User: The target is an integrase arm-type DNA-binding domain-containing protein from Pasteurellaceae, possibly just one domain of it.

Target sequence: MAVTVKPLSVTECNNAKPKEKEYSLSDGLGLFLLVRATGVKIWRFQYYKPFTKKRTLISLGAFPSVSLKEAREIRDLYRSIALYWQKMSIR

Starting nanobody, numbered sequentially: EVQLVESGGGVVQPGGSLRLSCVASRIDFDTSIMAWYRQTPGNQRDWLATIFFNGQAVYADSVKGRFTVSRDNAKNTVYLQMNSLRPEDTALYYCRDLEYDYWGQGTLVTVSS

Predicted complex (target, then binder):
């Protein structure tokens, strides 16, 4: 029943080729690698702000300067902070 | 418009320390996610650290243990404490607000013998 997003590998990040139009490779849980037509690869993270619930998209930096591991660490830290704040927020 | 002003750069000997500052002009700074980058001549910009609004941070492996990022939300300021500096740390240092595609002028750090 559950749809599972297959996590990226470093090999997939390295081997992603530019196309005529930019495209994205998802790692799941809001993290994806944007592959620009120029060949530049940029980590993007989509989340909702804790209190306003505003859908927010941020750019973490270019691969490989930001590694897959580092991009995941940033995503995972945000998710733990957001969950903690949700539990501690008033009704 | 968001504006970012980096400062605190200078010339320092190997093994020395510097503290960089970044002042941001946004009204909701206490919900921001900020990051530090550096760029050497002829090279692309390298990520150093990301700091969340609650002060928790993630560091690039290359600077763990030597660099510490912190923030003072009352002053709309992020800091980068750089210790045990090496000649390869010579670069132009930038801070960035990750919600905006915007770069300041940076602050120059030179580590020379």
């Amino acid at each position: 029943m559950a749809v599972t997003v297959k996590p990226l590998s470093v090999t997939e990040c390295n081997n992603a080729k530019p196309k005529e139009k930019e495209y994205s490779l998802s790692d799941g849980l809001g993290l994806f690698l944007l592959v620009r037509a120029t060949g530049v690869k940029i980590w993007r993270f989509q989340y909702y702000k804790p209190f306003t619930k505003k859908r927010t998209l941020i750019s973490l930096g270019a691969f490989p300067s930001v590694s897959l591991k580092e991009a995941r660490e940033i995503r995972d830290l945000y998710r733990s902070i957001a969950l903690y704040w949700q539990k501690m927020s008033i009704r | 418009e968001v504006q970012l002003v980096e400062s605190g750069g200078g010339v320092v000997q190997p093994g020395g320390s510097l503290r960089l500052s970044c002042v941001a002009s946004r009204i909701d700074f206490d919900t921001s996610i900020m990051a530090w980058y550096r760029q050497t001549p002829g090279n692309q910009r390298d990520w150093l650290a990301t700091i969340f609004f609650n002060g928790q941070a993630v560091y690039a492996d290359s600077v763990k243990g030597r660099f510490t990022v912190s923030r003072d939300n009352a002053k709309n300021t992020v800091y980068l404490q750089m210790n045990s500096l090496r000649p390869e740390d010579t670069a132009l240092y930038y801070c960035r607000d990750l919600e905006y595609d915007y770069w300041g002028q940076g602050t120059l750090v030179t580590v020379s013998s």

Model: Every structure and every change in binding described here is computed, and none is measured.

User: What does Phe53Lys do in the nanobody's CDR2?

Model: Predicted affinity falls sharply. Phe53 rests against the target's helical residues Tyr78, Ile81 and Trp85, whereas the lysine mutant has no reliably modelled pose. A charged tip probably suits this hydrophobic patch poorly. The starting design remains the parent.

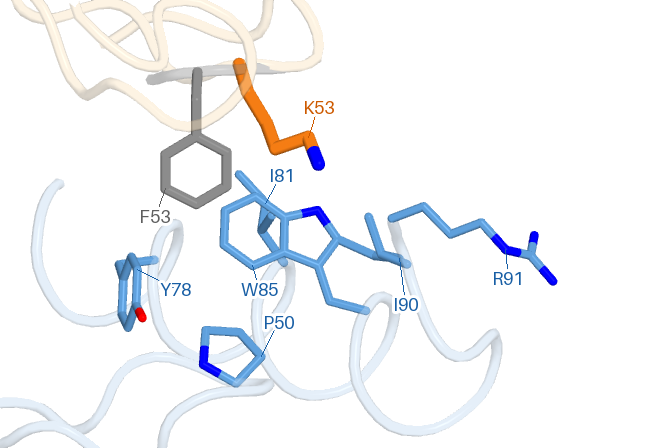
Phe53Lys near the target's Tyr78, Ile81 and Trp85, with the old side chain gray, the new one orange and target residues blue. Only one of the repeated predictions is pictured each time, with dashes for its possible hydrogen bonds; only those that persist from model to model count as bonds in the text.

User: And Ile33Leu together with Phe52Pro?

Model: The pair is expected to hurt badly. In the parent, Ile33 of CDR1 touches the target's Tyr47, and Phe52 of CDR2 covers its Ile74, Leu77, Tyr78 and Ile81. The mutant cannot be placed with confidence. Proline may distort the backbone, but leucine's different branching could also matter.

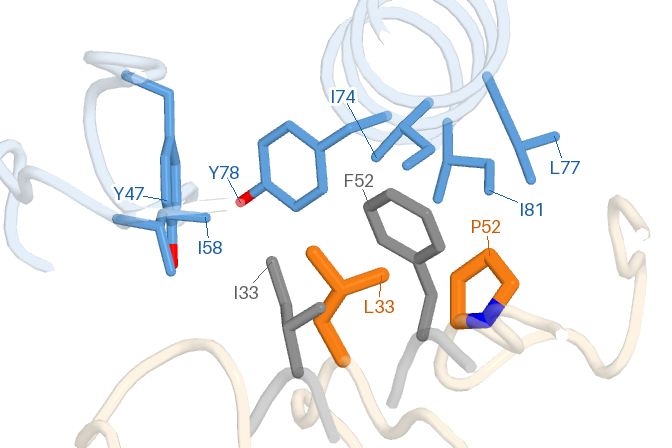
Phe52Pro and Ile33Leu beside the target's Tyr47, Ile74, Leu77, Tyr78 and Ile81.

User: How about Asn54Phe and Val58Tyr, both in CDR2?

Model: Predicted affinity drops steeply. Asn54 lies against the target's Ile81, and Val58 against its Glu73 and Ile74. With both replaced by aromatic rings, no dependable pose emerges. Crowding against the helix is plausible, though neither change is tested alone.

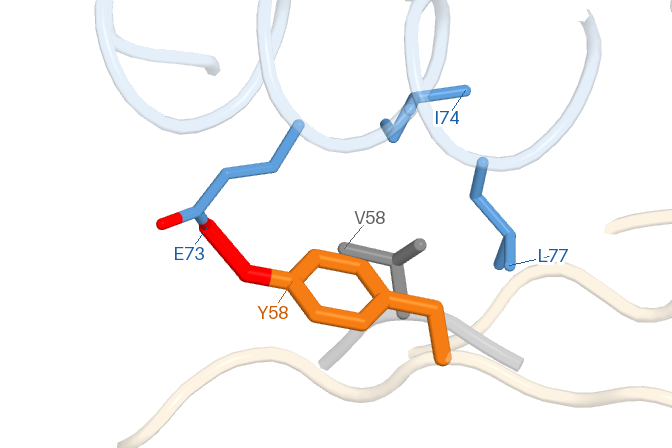
Val58Tyr with the target's Glu73, Ile74 and Leu77.

User: What if Val58Lys is combined with Leu98Ile?

Model: This is expected to hurt a great deal. Lysine might seem a partner for the target's Glu73, but it replaces a compact side chain that also meets the target's Ile74. In CDR3, the other change reshapes the residue lying on the target's strand at Ile58. The mutant's placement is too uncertain to tell which matters more.

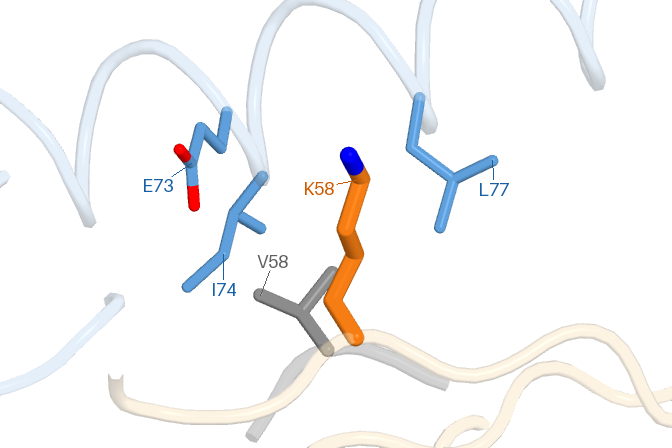
Val58Lys beside the target's Glu73, Ile74 and Leu77.

User: What happens with Arg96Thr and Leu98Ser in CDR3?

Model: Predicted affinity falls. Arg96 hydrogen-bonds to the backbone of the target's Ser59, while threonine holds no lasting contact. Ser98 still touches the target's Ile58 and adds a backbone-to-backbone hydrogen bond with Ser59. That bond may not repay the loss of leucine's hydrophobic bulk, the arginine, or both. The parent is still the starting design.

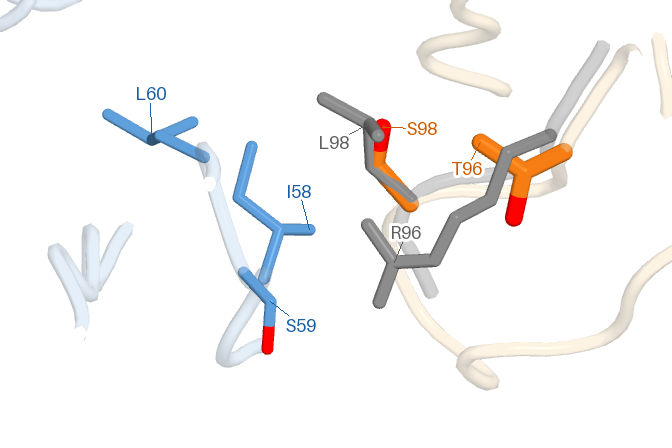
Leu98Ser and Arg96Thr along the target's Ile58, Ser59 and Leu60.

User: What about Tyr59Arg in CDR2?

Model: Predicted affinity rises, and this mutant becomes the parent. Tyr59 only grazes the target's Glu70, and arginine has no stable contact at all. Nearby, the binder's Asp61 gains a salt bridge to the target's Lys69. The benefit may be indirect, or reflect a positive charge suiting the neighborhood of the target's Glu70 and Glu73.

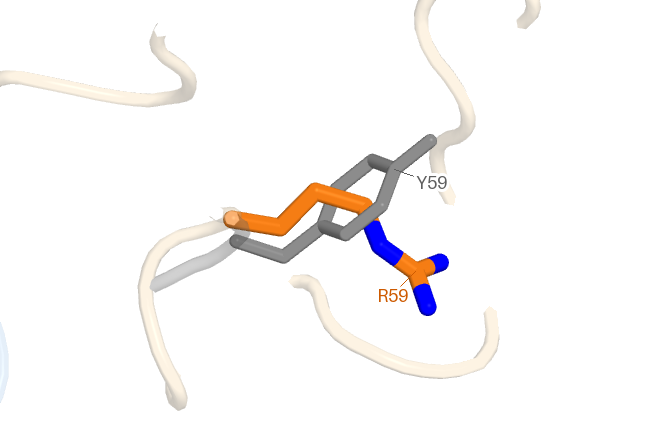
Tyr59Arg, with no target residue close enough to be drawn.

User: How do Phe53Met and Arg96Lys fare on that parent?

Model: Together they are expected to help, and both are carried forward. Phe53 touches the target's Pro50, Tyr78, Ile81 and Trp85, while methionine keeps only Trp85 in this model. Arg96 by now just brushes the target's Ser59, and lysine makes no persistent contact. The contacts do not explain the gain, although a flexible hydrophobic chain may fit more easily than a ring.

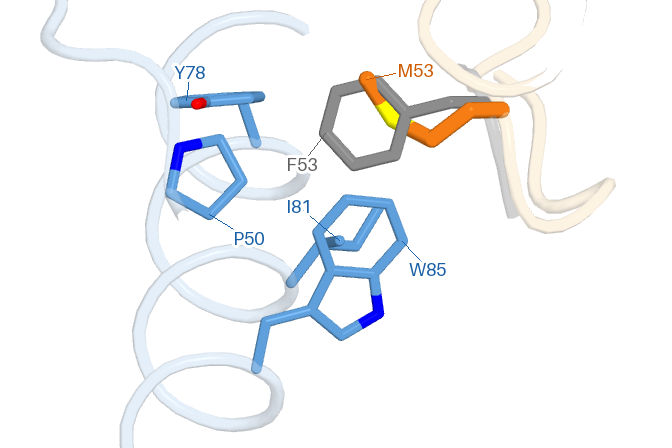
Phe53Met among the target's Pro50, Tyr78, Ile81 and Trp85.

User: And Asn54Pro with Leu98Ala?

Model: Predicted affinity goes down, so the parent stays. Proline gives up Asn54's contact with the target's Ile81. Ala98, like serine earlier, still meets the target's Ile58 and forms a backbone hydrogen bond with its Ser59. The binder's Glu99 also reaches that isoleucine. These additions apparently fail to offset a smaller side chain at 98, a stiffer CDR2, or both.

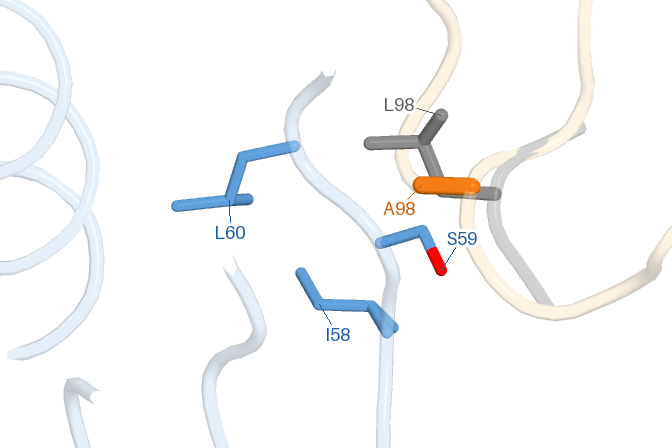
Leu98Ala next to the target's Ile58, Ser59 and Leu60.

User: What does Thr50Asp do in CDR2?

Model: It is expected to hurt severely. Threonine and aspartate both sit against the target's Ile74, but aspartate brings a charge to that nonpolar surface, where shedding water is probably costly. The binder's Trp47 also loses a backbone hydrogen bond to the target's Ser65, and its Val58 leaves the target's Leu77.

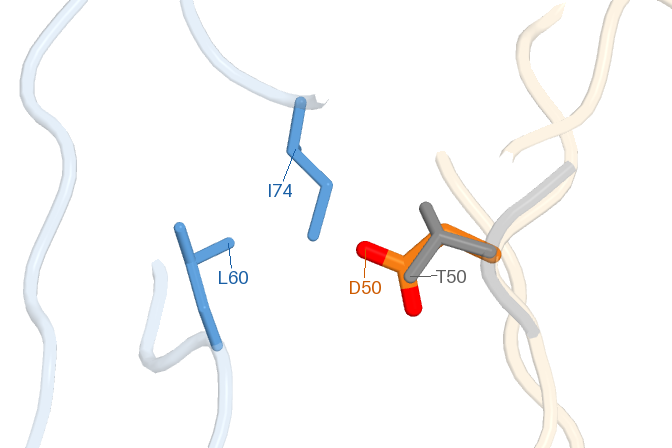
Thr50Asp near the target's Leu60 and Ile74.

User: What about Leu98Val alone?

Model: There is a large fall in predicted affinity. Valine keeps the contact with the target's Ile58, and the binder's Glu99 gains a hydrogen bond to the target's Tyr47. However, the binder's Thr50 comes off the target's Ile74, and the hydrogen bond to the target's Ser65 goes again. Leucine's particular length and shape may help seat the wider interface.

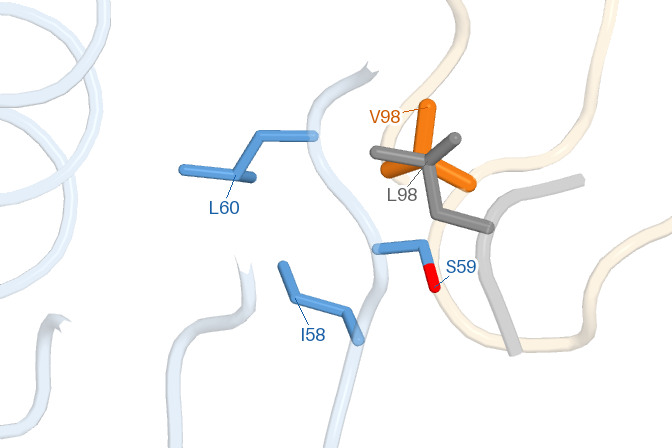
Leu98Val with the target's Ile58, Ser59 and Leu60.

User: How does Ile33Asn with Glu99Gly turn out?

Model: Predicted affinity falls a long way. Ile33 touches the target's Tyr47 and Tyr78 in this parent, and asparagine retains only Tyr78. In CDR3, glycine gives up Glu99's salt bridge to the target's Lys49 and its packing on Thr56. Losing hydrophobic contact and a charge pair could both contribute, even though the binder's Met53 and Leu98 find new contacts on the helix.

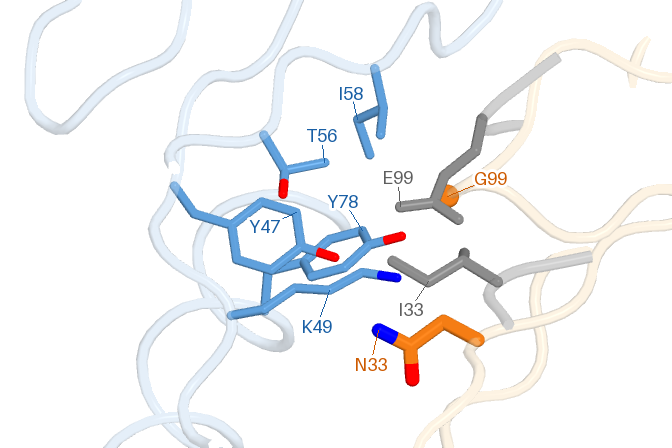
Ile33Asn and Glu99Gly with the target's Tyr47, Lys49, Thr56 and Tyr78.

User: What comes of Asp28Glu in CDR1 together with Phe52Val?

Model: Predicted affinity rises, making this the new parent. Asp28 has no regular partner, and the longer glutamate just reaches the target's Lys49 and Thr52. Valine keeps the target's Leu77 and Tyr78 but releases Ile74 and Ile81.

CDR1 gains contacts: Thr31 meets the target's Pro50 and makes a backbone hydrogen bond with its Tyr78, while Ile33 reaches the target's Phe45. The framework loses some, including hydrogen bonds from Tyr37 and Trp47 to the target's Leu60 and Ser65. A smaller residue at 52 may let CDR1 settle closer, but the two changes cannot be credited separately.

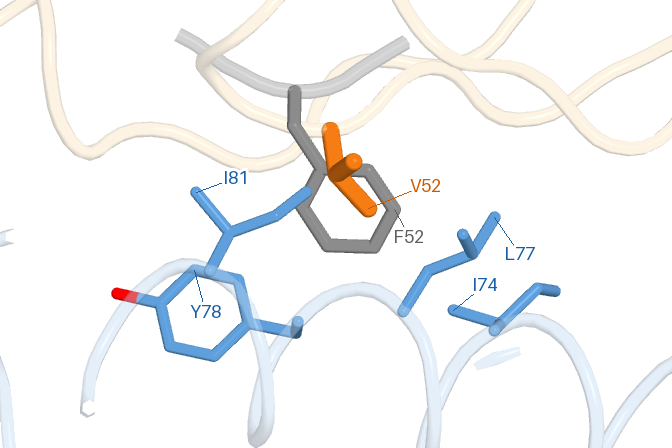
Phe52Val against the target's Ile74, Leu77, Tyr78 and Ile81.

User: And Thr50Val with Leu98Val?

Model: These are expected to hurt heavily, and the pose shifts. Position 50 slips from the target's Ile74 to a faint contact with Leu77, and position 98 moves from the target's Ile58 to Tyr78. The binder's Thr31 loses its new contacts. Leu98Val is already unfavorable alone in the previous parent, so this says little about valine at 50.

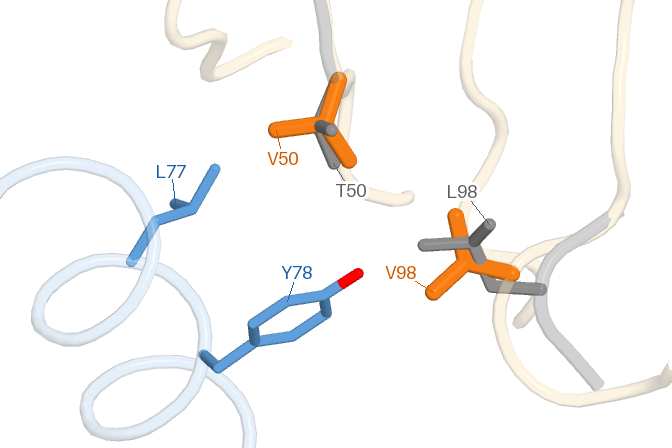
Leu98Val and Thr50Val near the target's Leu77 and Tyr78, with the old binder laid onto the new pose.

User: What do Glu28Trp and Met53Asn do?

Model: Predicted affinity plunges. In this parent, Met53 nestles among the target's Tyr78, Ile81, Ala82 and Trp85, while Glu28 lightly touches its Lys49 and Thr52. The mutant yields no trustworthy pose. Short, polar asparagine is probably a poor match for that hydrophobic patch, though the bulky tryptophan may share the blame.

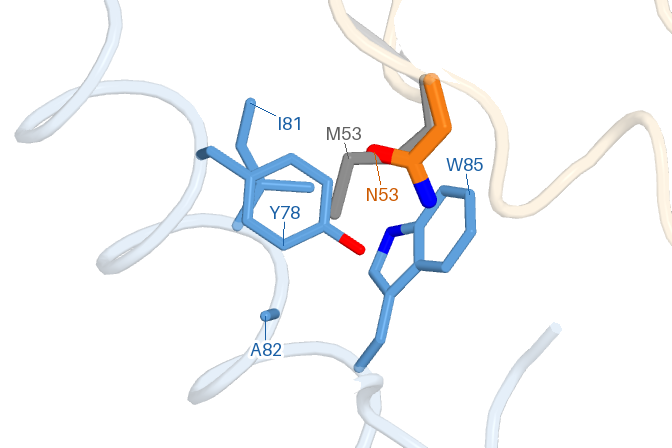
Met53Asn by the target's Tyr78, Ile81, Ala82 and Trp85, with the mutant laid onto the parent's pose.

User: How about Glu28Phe with Met53Trp?

Model: The combination is expected to hurt greatly. Phe28 has no sustained contact, and Trp53 keeps the target's Tyr78 and Ile81 but loses Ala82 and Trp85. The binder's Tyr37 regains its hydrogen bond to the target's Leu60, while Thr31 loses its contacts and Ile33 leaves the target's Phe45. Either ring might be keeping CDR1 from settling.

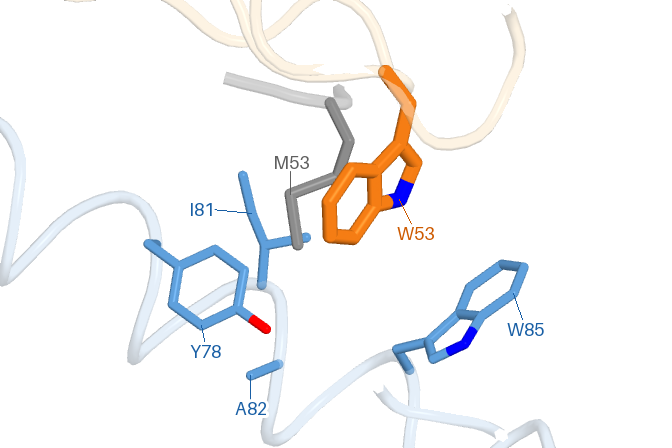
Met53Trp beside the target's Tyr78, Ile81, Ala82 and Trp85.

User: What if Met53Phe alone restores the original residue?

Model: Predicted affinity falls markedly. Phenylalanine touches the target's Pro50, Tyr78, Ile81 and Trp85, but not Ala82. The framework hydrogen bonds return, while CDR1 again loses its hold through Thr31 and its contact with the target's Phe45. This single change shows that methionine is favored in this parent, perhaps because a rigid ring competes with the binder's Thr31 for room near the target's Pro50.

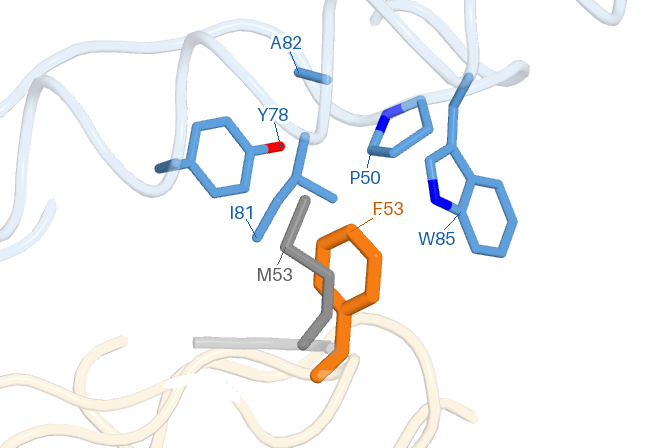
Met53Phe with the target's Pro50, Tyr78, Ile81, Ala82 and Trp85.

User: What is the effect of Glu99Met?

Model: It is expected to hurt substantially. Glu99 pairs with the target's Lys49 and leans on its Thr56, and with methionine no convincing pose is found. Methionine offers similar bulk without the charge, which suggests that the salt bridge matters. The earlier mutant containing Glu99Gly agrees with that reading.

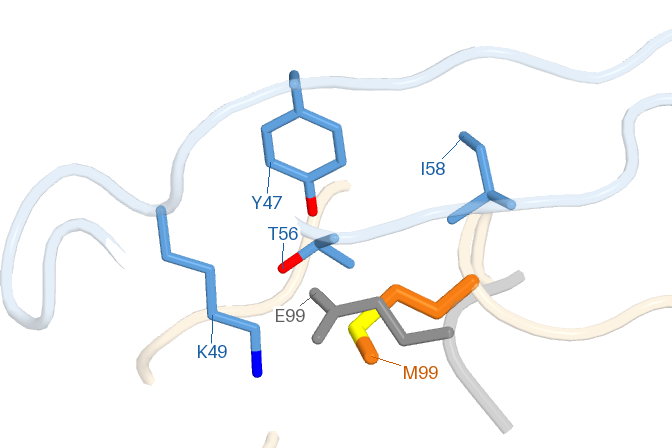
Glu99Met near the target's Tyr47, Lys49, Thr56 and Ile58.

User: And Leu98Met?

Model: Predicted affinity falls steeply, and the parent is kept. Methionine rests on the target's Leu60 in place of Ile58. The binder's Trp47 regains the target's Ile74, but Thr31 loses its contacts and Ile33 parts from the target's Phe45. Hydrophobicity alone seems insufficient at 98, where leucine's shape appears to count.

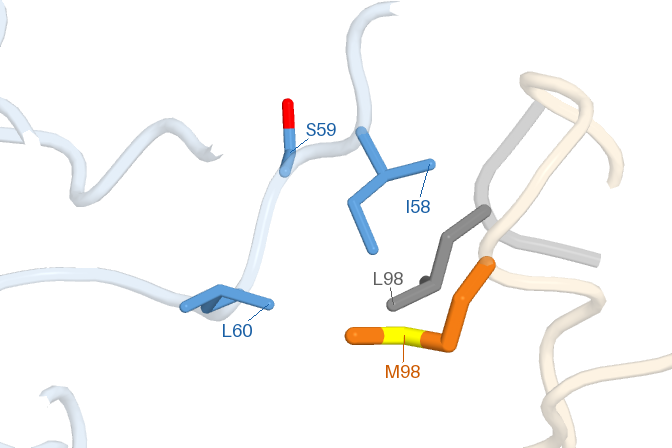
Leu98Met along the target's Ile58, Ser59 and Leu60.

User: Which design is best overall?

Model: It is the parent carrying Asp28Glu, Phe52Val, Phe53Met, Tyr59Arg and Arg96Lys. Its predicted affinity is far above that of the starting design, and its interface is modelled with confidence.

Final sequence: EVQLVESGGGVVQPGGSLRLSCVASRIEFDTSIMAWYRQTPGNQRDWLATIVMNGQAVRADSVKGRFTVSRDNAKNTVYLQMNSLRPEDTALYYCKDLEYDYWGQGTLVTVSS

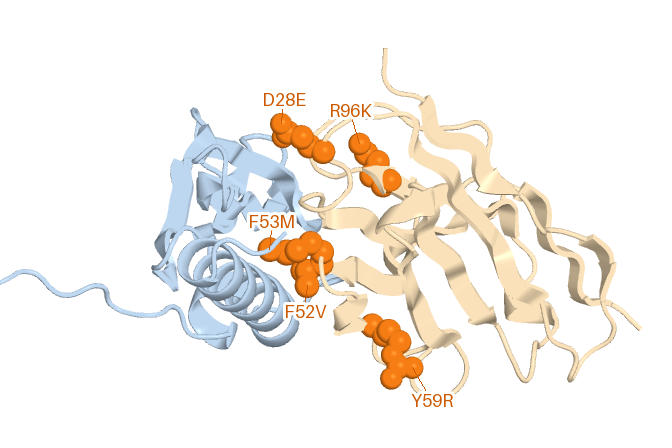
The whole final complex, with the target pale blue, the binder pale orange and side chains that differ from the start as orange spheres.

User: So what does this target want from a binder?

Model: The predictions favor moderately sized, uncharged side chains from CDR2 along the target's helix. The binder's Thr50 covers the target's Ile74, Val52 meets Leu77 and Tyr78, and Val58 meets Glu70, Glu73 and Ile74. Flexible Met53 fits the target's patch of Tyr78, Ile81, Ala82 and Trp85, with the binder's Asn54 and Gln56 alongside and framework Trp47 on the target's Val66 and Glu70.

On the strand side, they favor Leu98 against the target's Ile58 and an acidic Glu99 opposite its Lys49. In CDR1, hydrophobic Ile33 links the target's strands to its Tyr78, and Thr31 lies by its Pro50. Arg59 is favored without a direct contact, while Glu28, Val52 and Lys96 are supported only as members of pairs.

The predictions argue against aspartate at binder position 50, lysine or a return to phenylalanine at 53, removing the charge at 99, and even conservative replacements of Leu98. Prolines or added rings in CDR2 also appear only in mutants that fare worse, though always beside a second change. Throughout, extra contacts or a new hydrogen bond do not guarantee higher predicted affinity, and the fit of the whole interface seems to matter more.